# A nanobody against a DUF1018 domain-containing protein

A small helical serine lies at the heart of this site on a DUF1018 domain-containing protein, with hydrophobic side chains and polar loops nearby. The binder is a nanobody, numbered sequentially along its chain. Every structure and binding outcome here comes from computation rather than experiment.

Target: MISTRQLKILQSLLVRRFNDREARLAFLSSLVCRELGSSKELTEDEAFKVLDWLGYNYSNEAYFDSHSTQHLSILAKCHELGWVHEATPRIPDLQRLGRWLLSKKCPVQKPLKEMTSKEVSKVIGALEKIIEKRYEKK

Starting binder: DVQLQESGGGLVQAGGSLRLSCAASGSLLSAEMAGWWRQAPGKEREFVARIARYSSPKLADSVKGRFTISIDSAENTLALQMNRLKPEDTAVYYCFAVFSSLYWGQGTQVTVSS

Structure prediction before any mutation:
């Protein structure tokens, strides 16, 4: 189901586009091809499709502290995963990271700069497992 | 503000075709979304088809391959071409358009006889 973080972002974007709740629900229901009584009824995948359609800037979730060794470790793991800009591969793709941070594959659904050190460690561990899985399947 | 007027409903035999039209007083090309919902007696309303900005037209699985949705920009009308109609398509069909607010048509009856 839609996460609390996805829902908060979605509701903020919809209020800027539509005058009232009825218009917002009609838009969502017609976009996902089923009647919704509430935006809370969206699945995680449906919520990503809506956020993509609305043009959400996922890098908002991935802003980092360049003085944090833990944050820099996350960026290094992005590079190892190939989550980099096509034109400048040295630079991690913060859109890709931010989208992953919003997903249920990430153990913590909050902006990276708002995470505690313990929470960031869980994120690092999750990324390490994704990298390990890639090597196992080779 | 925006007025929607449906036409083209009626009685048709199973296997037949109908074309619904929805005339709009505001530019359909500037709408965020426009489309059709339907409601059969005793049932909840059901999504049929929509056209949204920046995406391909979308149809409900139950009508995929049989119905086509389009906008005629010259006449500013939304159309629903309904082919190979089945008795379960019997319903009142409502067009809608979403700008900053939601607008609905009055509905047009489609009846498909066996």
């Amino acid at each position: 189901m839609i996460s609390t973080r996805q829902l908060k972002i979605l509701q903020s974007l919809l209020v800027r586009r539509f005058n009232d709740r009825e218009a917002r629900l009609a838009f969502l229901s017609s976009l996902v091809c089923r009647e919704l009584g509430s935006s809370k009824e969206l699945t995680e995948d449906e919520a990503f499709k809506v956020l993509d359609w609305l043009g959400y800037n996922y890098s908002n979730e991935a802003y980092f502290d360049s003085h944090s060794t833990q944050h820099l470790s996350i960026l290094a793991k992005c590079h190892e995963l190939g989550w980099v800009h096509e034109a400048t591969p040295r630079i991690p793709d913060l859109q890709r990271l931010g989208r992953w941070l919003l997903s249920k594959k990430c153990p913590v659904q909050k902006p990276l700069k708002e995470m505690t050190s313990k929470e960031v460690s869980k994120v690092i561990g999750a990324l390490e497992k994704i990298i390990e899985k890639r090597y196992e399947k080779k | 503000d925006v007025q929607l007027q449906e036409s083209g409903g009626g009685l048709v035999q199973a296997g037949g075709s109908l074309r619904l039209s929805c005339a709009a007083s505001g530019s359909l090309l500037s709408a965020e979304m426009a489309g059709w919902w339907r409601q059969a007696p005793g049932k909840e309303r059901e999504f049929v088809a929509r056209i949204a900005r920046y995406s391909s037209p979308k149809l409900a699985d139950s009508v995929k391959g049989r119905f086509t949705i389009s906008i005629d920009s010259a006449e500013n009308t939304l159309a629903l071409q309904m082919n190979r109609l089945k008795p379960e398509d019997t319903a009142v069909y409502y067009c809608f358009a979403v700008f900053s607010s939601l607008y609905w048509g009055q509905g047009t009856q489609v009846t498909v006889s066996s």

That serine is the target's S30, surrounded by the binder's M33, W37, F47, R50 and F96. To either side, the binder's E32 and R45 form salt bridges with the target's R17 and E35. The starting design is the first running best.

Trial 1. Binding is evaluated for F96L/V98T, which is predicted to hurt it. These CDR3 positions originally rest against the target's S30 and F18, respectively, and the variant cannot be placed reliably. Shrinking one hydrophobic side chain and making another polar may loosen the fit, but their effects cannot be separated here.

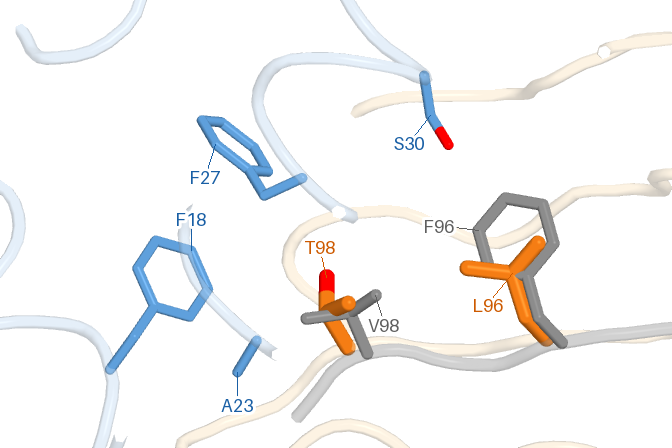
F96L/V98T near target F18, F27 and S30, with old side chains gray, new ones orange and target residues blue. These views use one predicted model apiece and draw its polar contacts as dashes; the text follows the consensus of the predictions, so the two can differ.

Trial 2. With R50Y/K58I applied, binding is presumably reduced. In CDR2, R50 hydrogen-bonds to the backbone of the target's S30 and L31, while K58 lies against the target's C33. No dependable pose emerges. Tyrosine probably cannot reproduce arginine's several hydrogen-bond donors, though K58I may also contribute.

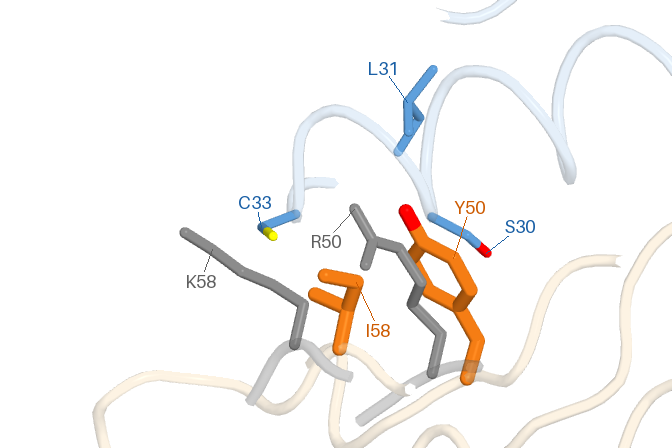
R50Y/K58I beside target S30, L31 and C33.

Trial 3. As a result of R50M/S100W, predicted affinity decreases, and the pose is again uncertain. Methionine keeps much of R50's length but none of its side-chain donors. Tryptophan adds bulk where CDR3's S100 hydrogen-bonds to the target's N19, partly backbone to backbone. Either change could be responsible.

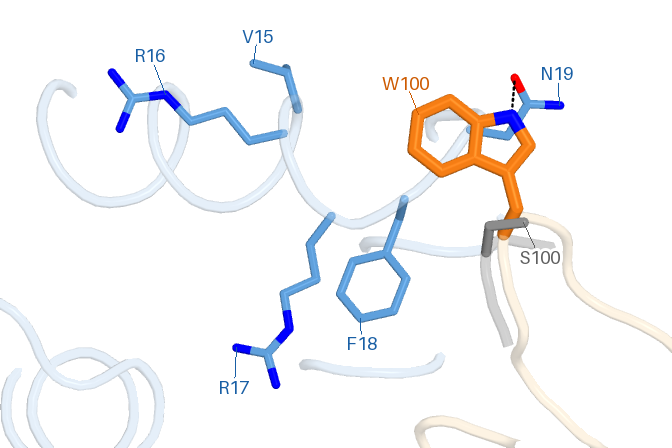
S100W beside the target stretch from V15 to N19.

Trial 4. S55T is roughly binding-neutral in the model. This CDR2 serine only grazes the target's W53, and threonine makes no consistent contact, so the position seems peripheral. The running best keeps serine.

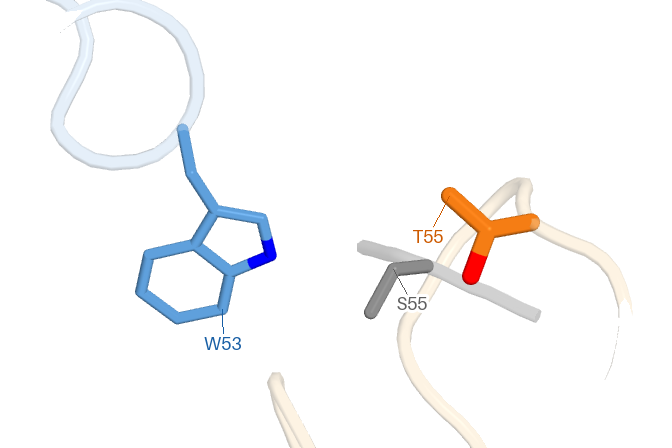
S55T near target W53.

Trial 5. Introducing S101N into the binder raises its predicted affinity. Serine's hydrogen bond to the target's N19 gives way to light contact with F18 and N19, which hardly explains the gain. The binder's neighboring L102 now reaches the target's F27, so CDR3 may be seated better. S101N joins the running best.

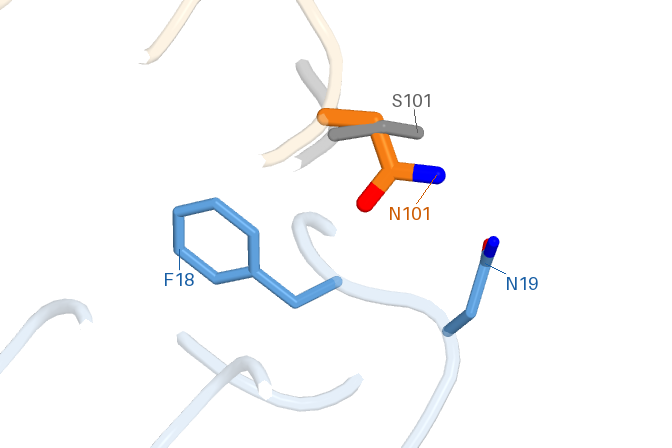
S101N near target F18 and N19, with the old binder laid onto the new pose.

Trial 6. Binding is evaluated for V98G/N101Y, which hurts it severely in the model and leaves no trustworthy pose. Glycine removes the side chain now touching the target's F27 and makes CDR3 more flexible. Tyrosine puts a large ring beside the target's F18 and N19. Both are plausible costs.

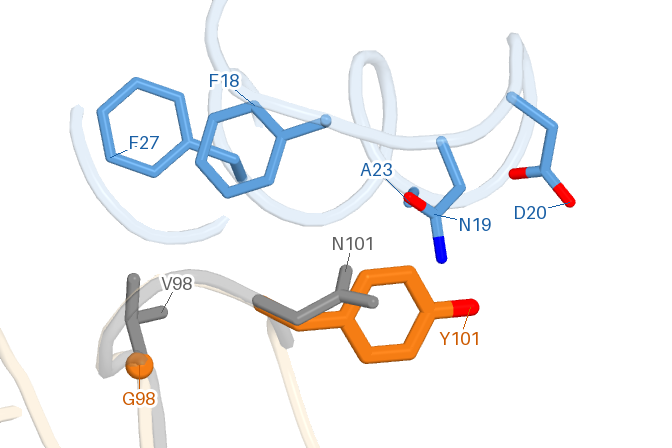
V98G/N101Y near target F18, N19 and F27, with the variant laid onto the earlier design's pose.

Trial 7. With F96L applied alone, binding is presumably reduced. Leucine only brushes the target's S30, where phenylalanine sat firmly, and the binder's M33 loses contact with the target's L31. In this setting, the smaller side chain appears to leave the center underfilled.

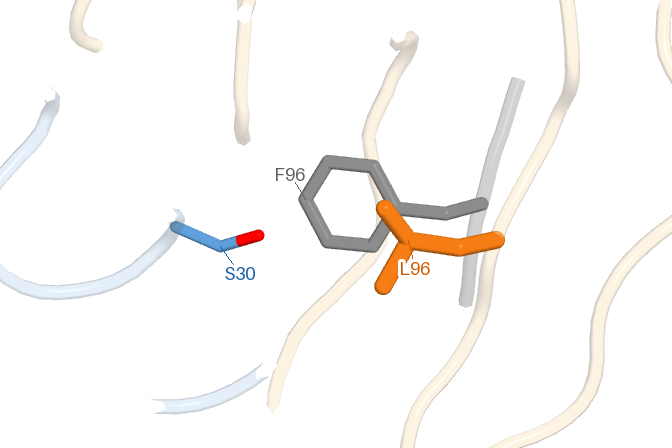
F96L beside target S30.

Trial 8. As a result of N101R, predicted affinity drops sharply, and the binder has no reliable placement. Asparagine only skims the target's F18 and N19, so lost contacts explain little. A long, charged side chain may be hard to accommodate beside this loop.

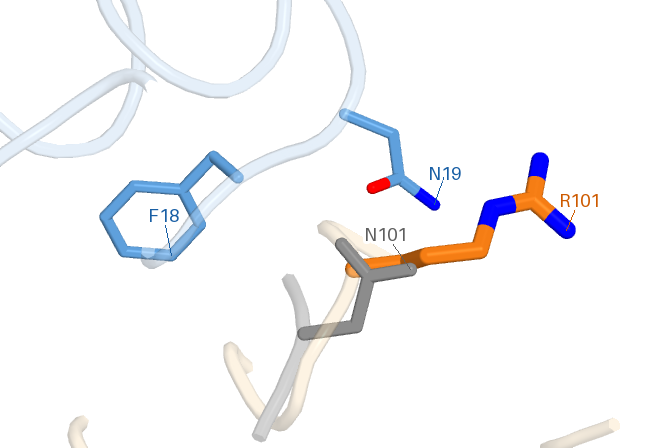
N101R near target F18 and N19.

Trial 9. F96H/L102I is a predicted loss for binding. Histidine hydrogen-bonds to the target's S30, and isoleucine touches the target's E22, A23 and A26 instead of A26 and F27. The binder's V98 also trades F27 for A26, while E32 and W37 gain contacts. Leaving F27 less covered may outweigh these additions, but the contacts do not settle it.

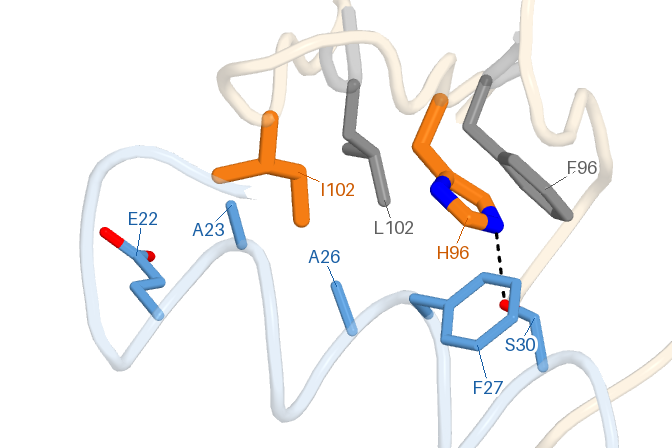
F96H/L102I along target E22, A23, A26, F27 and S30.

Trial 10. Introducing F96A/L102P greatly lowers predicted affinity, with no credible pose. Alanine strips away the ring facing the target's S30. Proline, replacing the leucine against the target's A26 and F27, restricts the backbone and may distort CDR3.

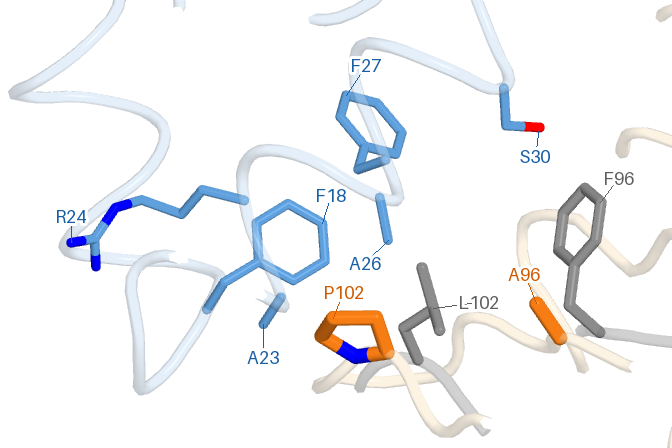
F96A/L102P near target A23, A26, F27 and S30.

Trial 11. Binding is evaluated for M33I/F96L, which is predicted to help it. In CDR1, isoleucine keeps methionine's contacts with the target's F27 and S30 but loses L31, while L96 lightly touches A26 and S30. The binder's V98 and L102 leave F27, its E32 gains F18 and F27, and its R53 meets the target's W53. Because F96L alone scores as a loss, the stiffer, branched I33 seems to make the difference, at least alongside L96. Both changes enter the running best.

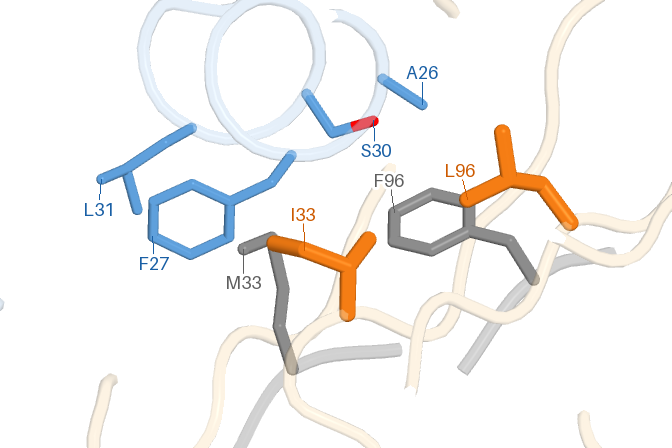
M33I/F96L against target A26, F27, S30 and L31.

Trial 12. With I33L/V98W applied, binding is presumably much reduced, and the model finds no convincing pose. Leucine moves the branch point of the side chain facing the target's F27 and S30. Tryptophan must fit where valine now nestles among the target's F18, A23 and A26, so crowding is a likely contributor.

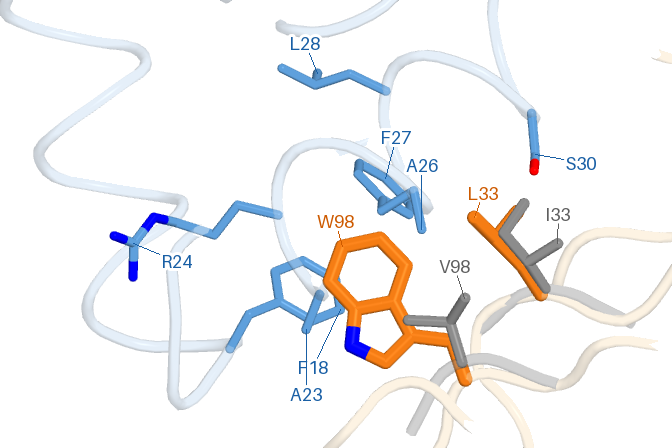
I33L/V98W near target F18, A23, A26, F27 and S30, with the variant laid onto the earlier design's pose.

Trial 13. As a result of R50F, predicted affinity falls steeply. Phenylalanine still lies against the target's S30 and L31 but cannot hydrogen-bond to their backbone. The binder's W37 also loses its hydrogen bond to S30, and F47 its contact there. This single change suggests that arginine's donors anchor the surrounding interface, consistent with trials 2 and 3.

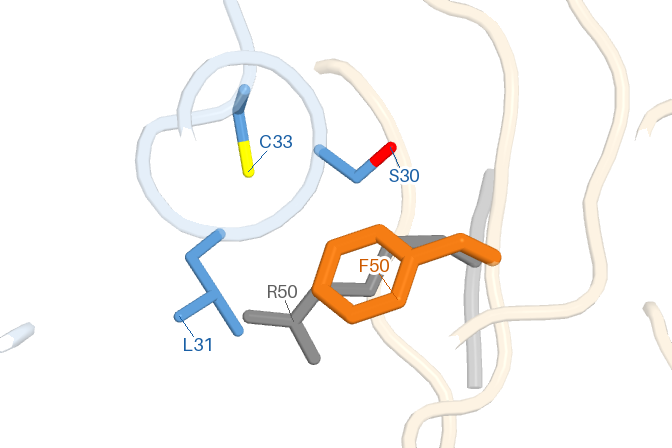
R50F beside target S30, L31 and C33.

Trial 14. A52L/N101R is a large predicted loss for binding. In CDR2, leucine adds the target's L31 to alanine's contact with W53. N101, which now hydrogen-bonds to the target's N19, becomes an arginine that only grazes N19, D20 and A23. The binder's W37 and F47 lose their hold on S30, and E32 leaves F27. N101R is costly alone in trial 8, so A52L cannot be judged.

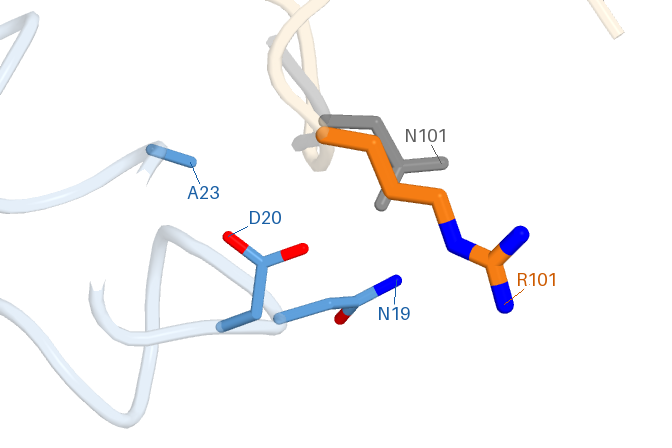
N101R near target N19, D20 and A23.

Trial 15. Introducing L102A raises predicted affinity. Leucine touches the target's E22, A23 and A26, whereas alanine touches only A23. Meanwhile, the binder's L96 settles against A26 and its W37 gains the target's R34. A smaller side chain may let the binder approach the helix more closely. L102A joins the running best.

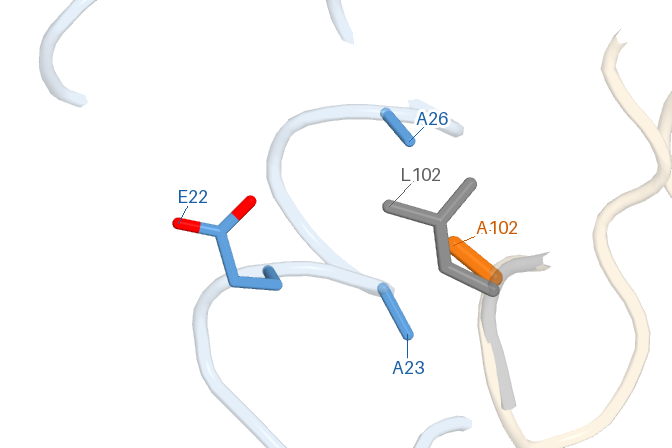
L102A beside target E22, A23 and A26.

Trial 16. Binding is evaluated for I33L/N101L, which is predicted to hurt it badly. L33 loses the target's S30 and only brushes F27. L101 lacks the amide that bonds to the target's N19 and makes no lasting contact, and the binder's V98 leaves A26. Both shape and polarity may matter, and the running best stands.

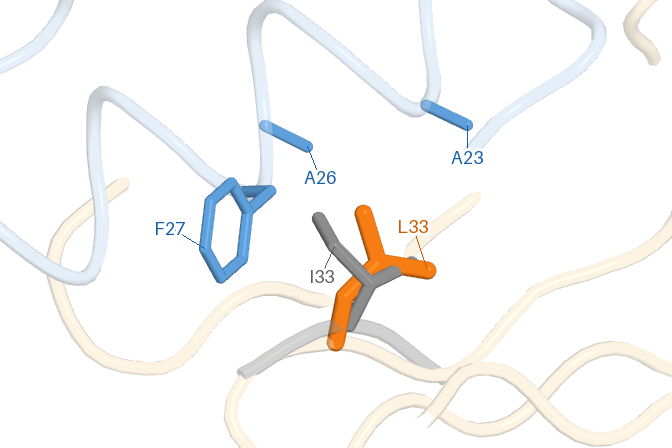
I33L near target A23, A26 and F27, with the old binder laid onto the new pose.

The best design overall comes from trial 15 and carries M33I/F96L/S101N/L102A. It is predicted to bind far better than the starting design, with a confidently modelled interface.

Final binder: DVQLQESGGGLVQAGGSLRLSCAASGSLLSAEIAGWWRQAPGKEREFVARIARYSSPKLADSVKGRFTISIDSAENTLALQMNRLKPEDTAVYYCLAVFSNAYWGQGTQVTVSS

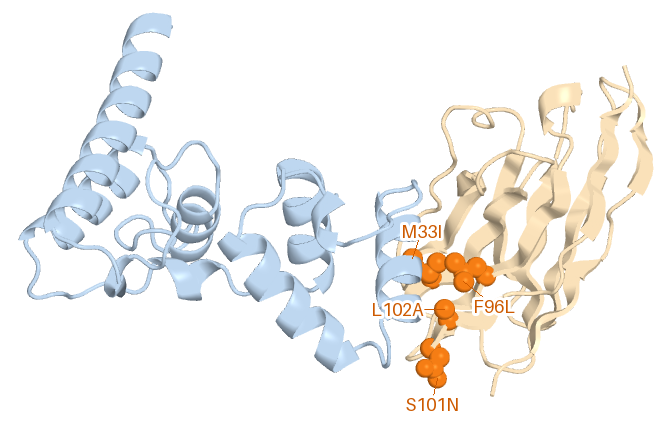
The final complex, with the target pale blue, the binder pale orange and side chains that differ from the start as orange spheres.

Against this target, the predictions favor hydrogen-bond donors around S30 and L31, supplied by the binder's R50 and W37. They favor moderate hydrophobic side chains over the target's F18, A26 and F27: I33 paired with L96, plus V98. Near the target's N19 they favor small polar residues, S100 and N101, and against its A23, a compact A102. The binder's E32 and R45 salt bridges and its F47 and K58 contacts persist, though none is tested alone.

The clearest changes to avoid are phenylalanine at binder position 50, arginine at 101, and leucine at 96 while methionine remains at 33. Leucine at 33, glycine or tryptophan at 98, and proline at 102 also accompany large predicted losses, but only in combinations, so those warnings are less certain.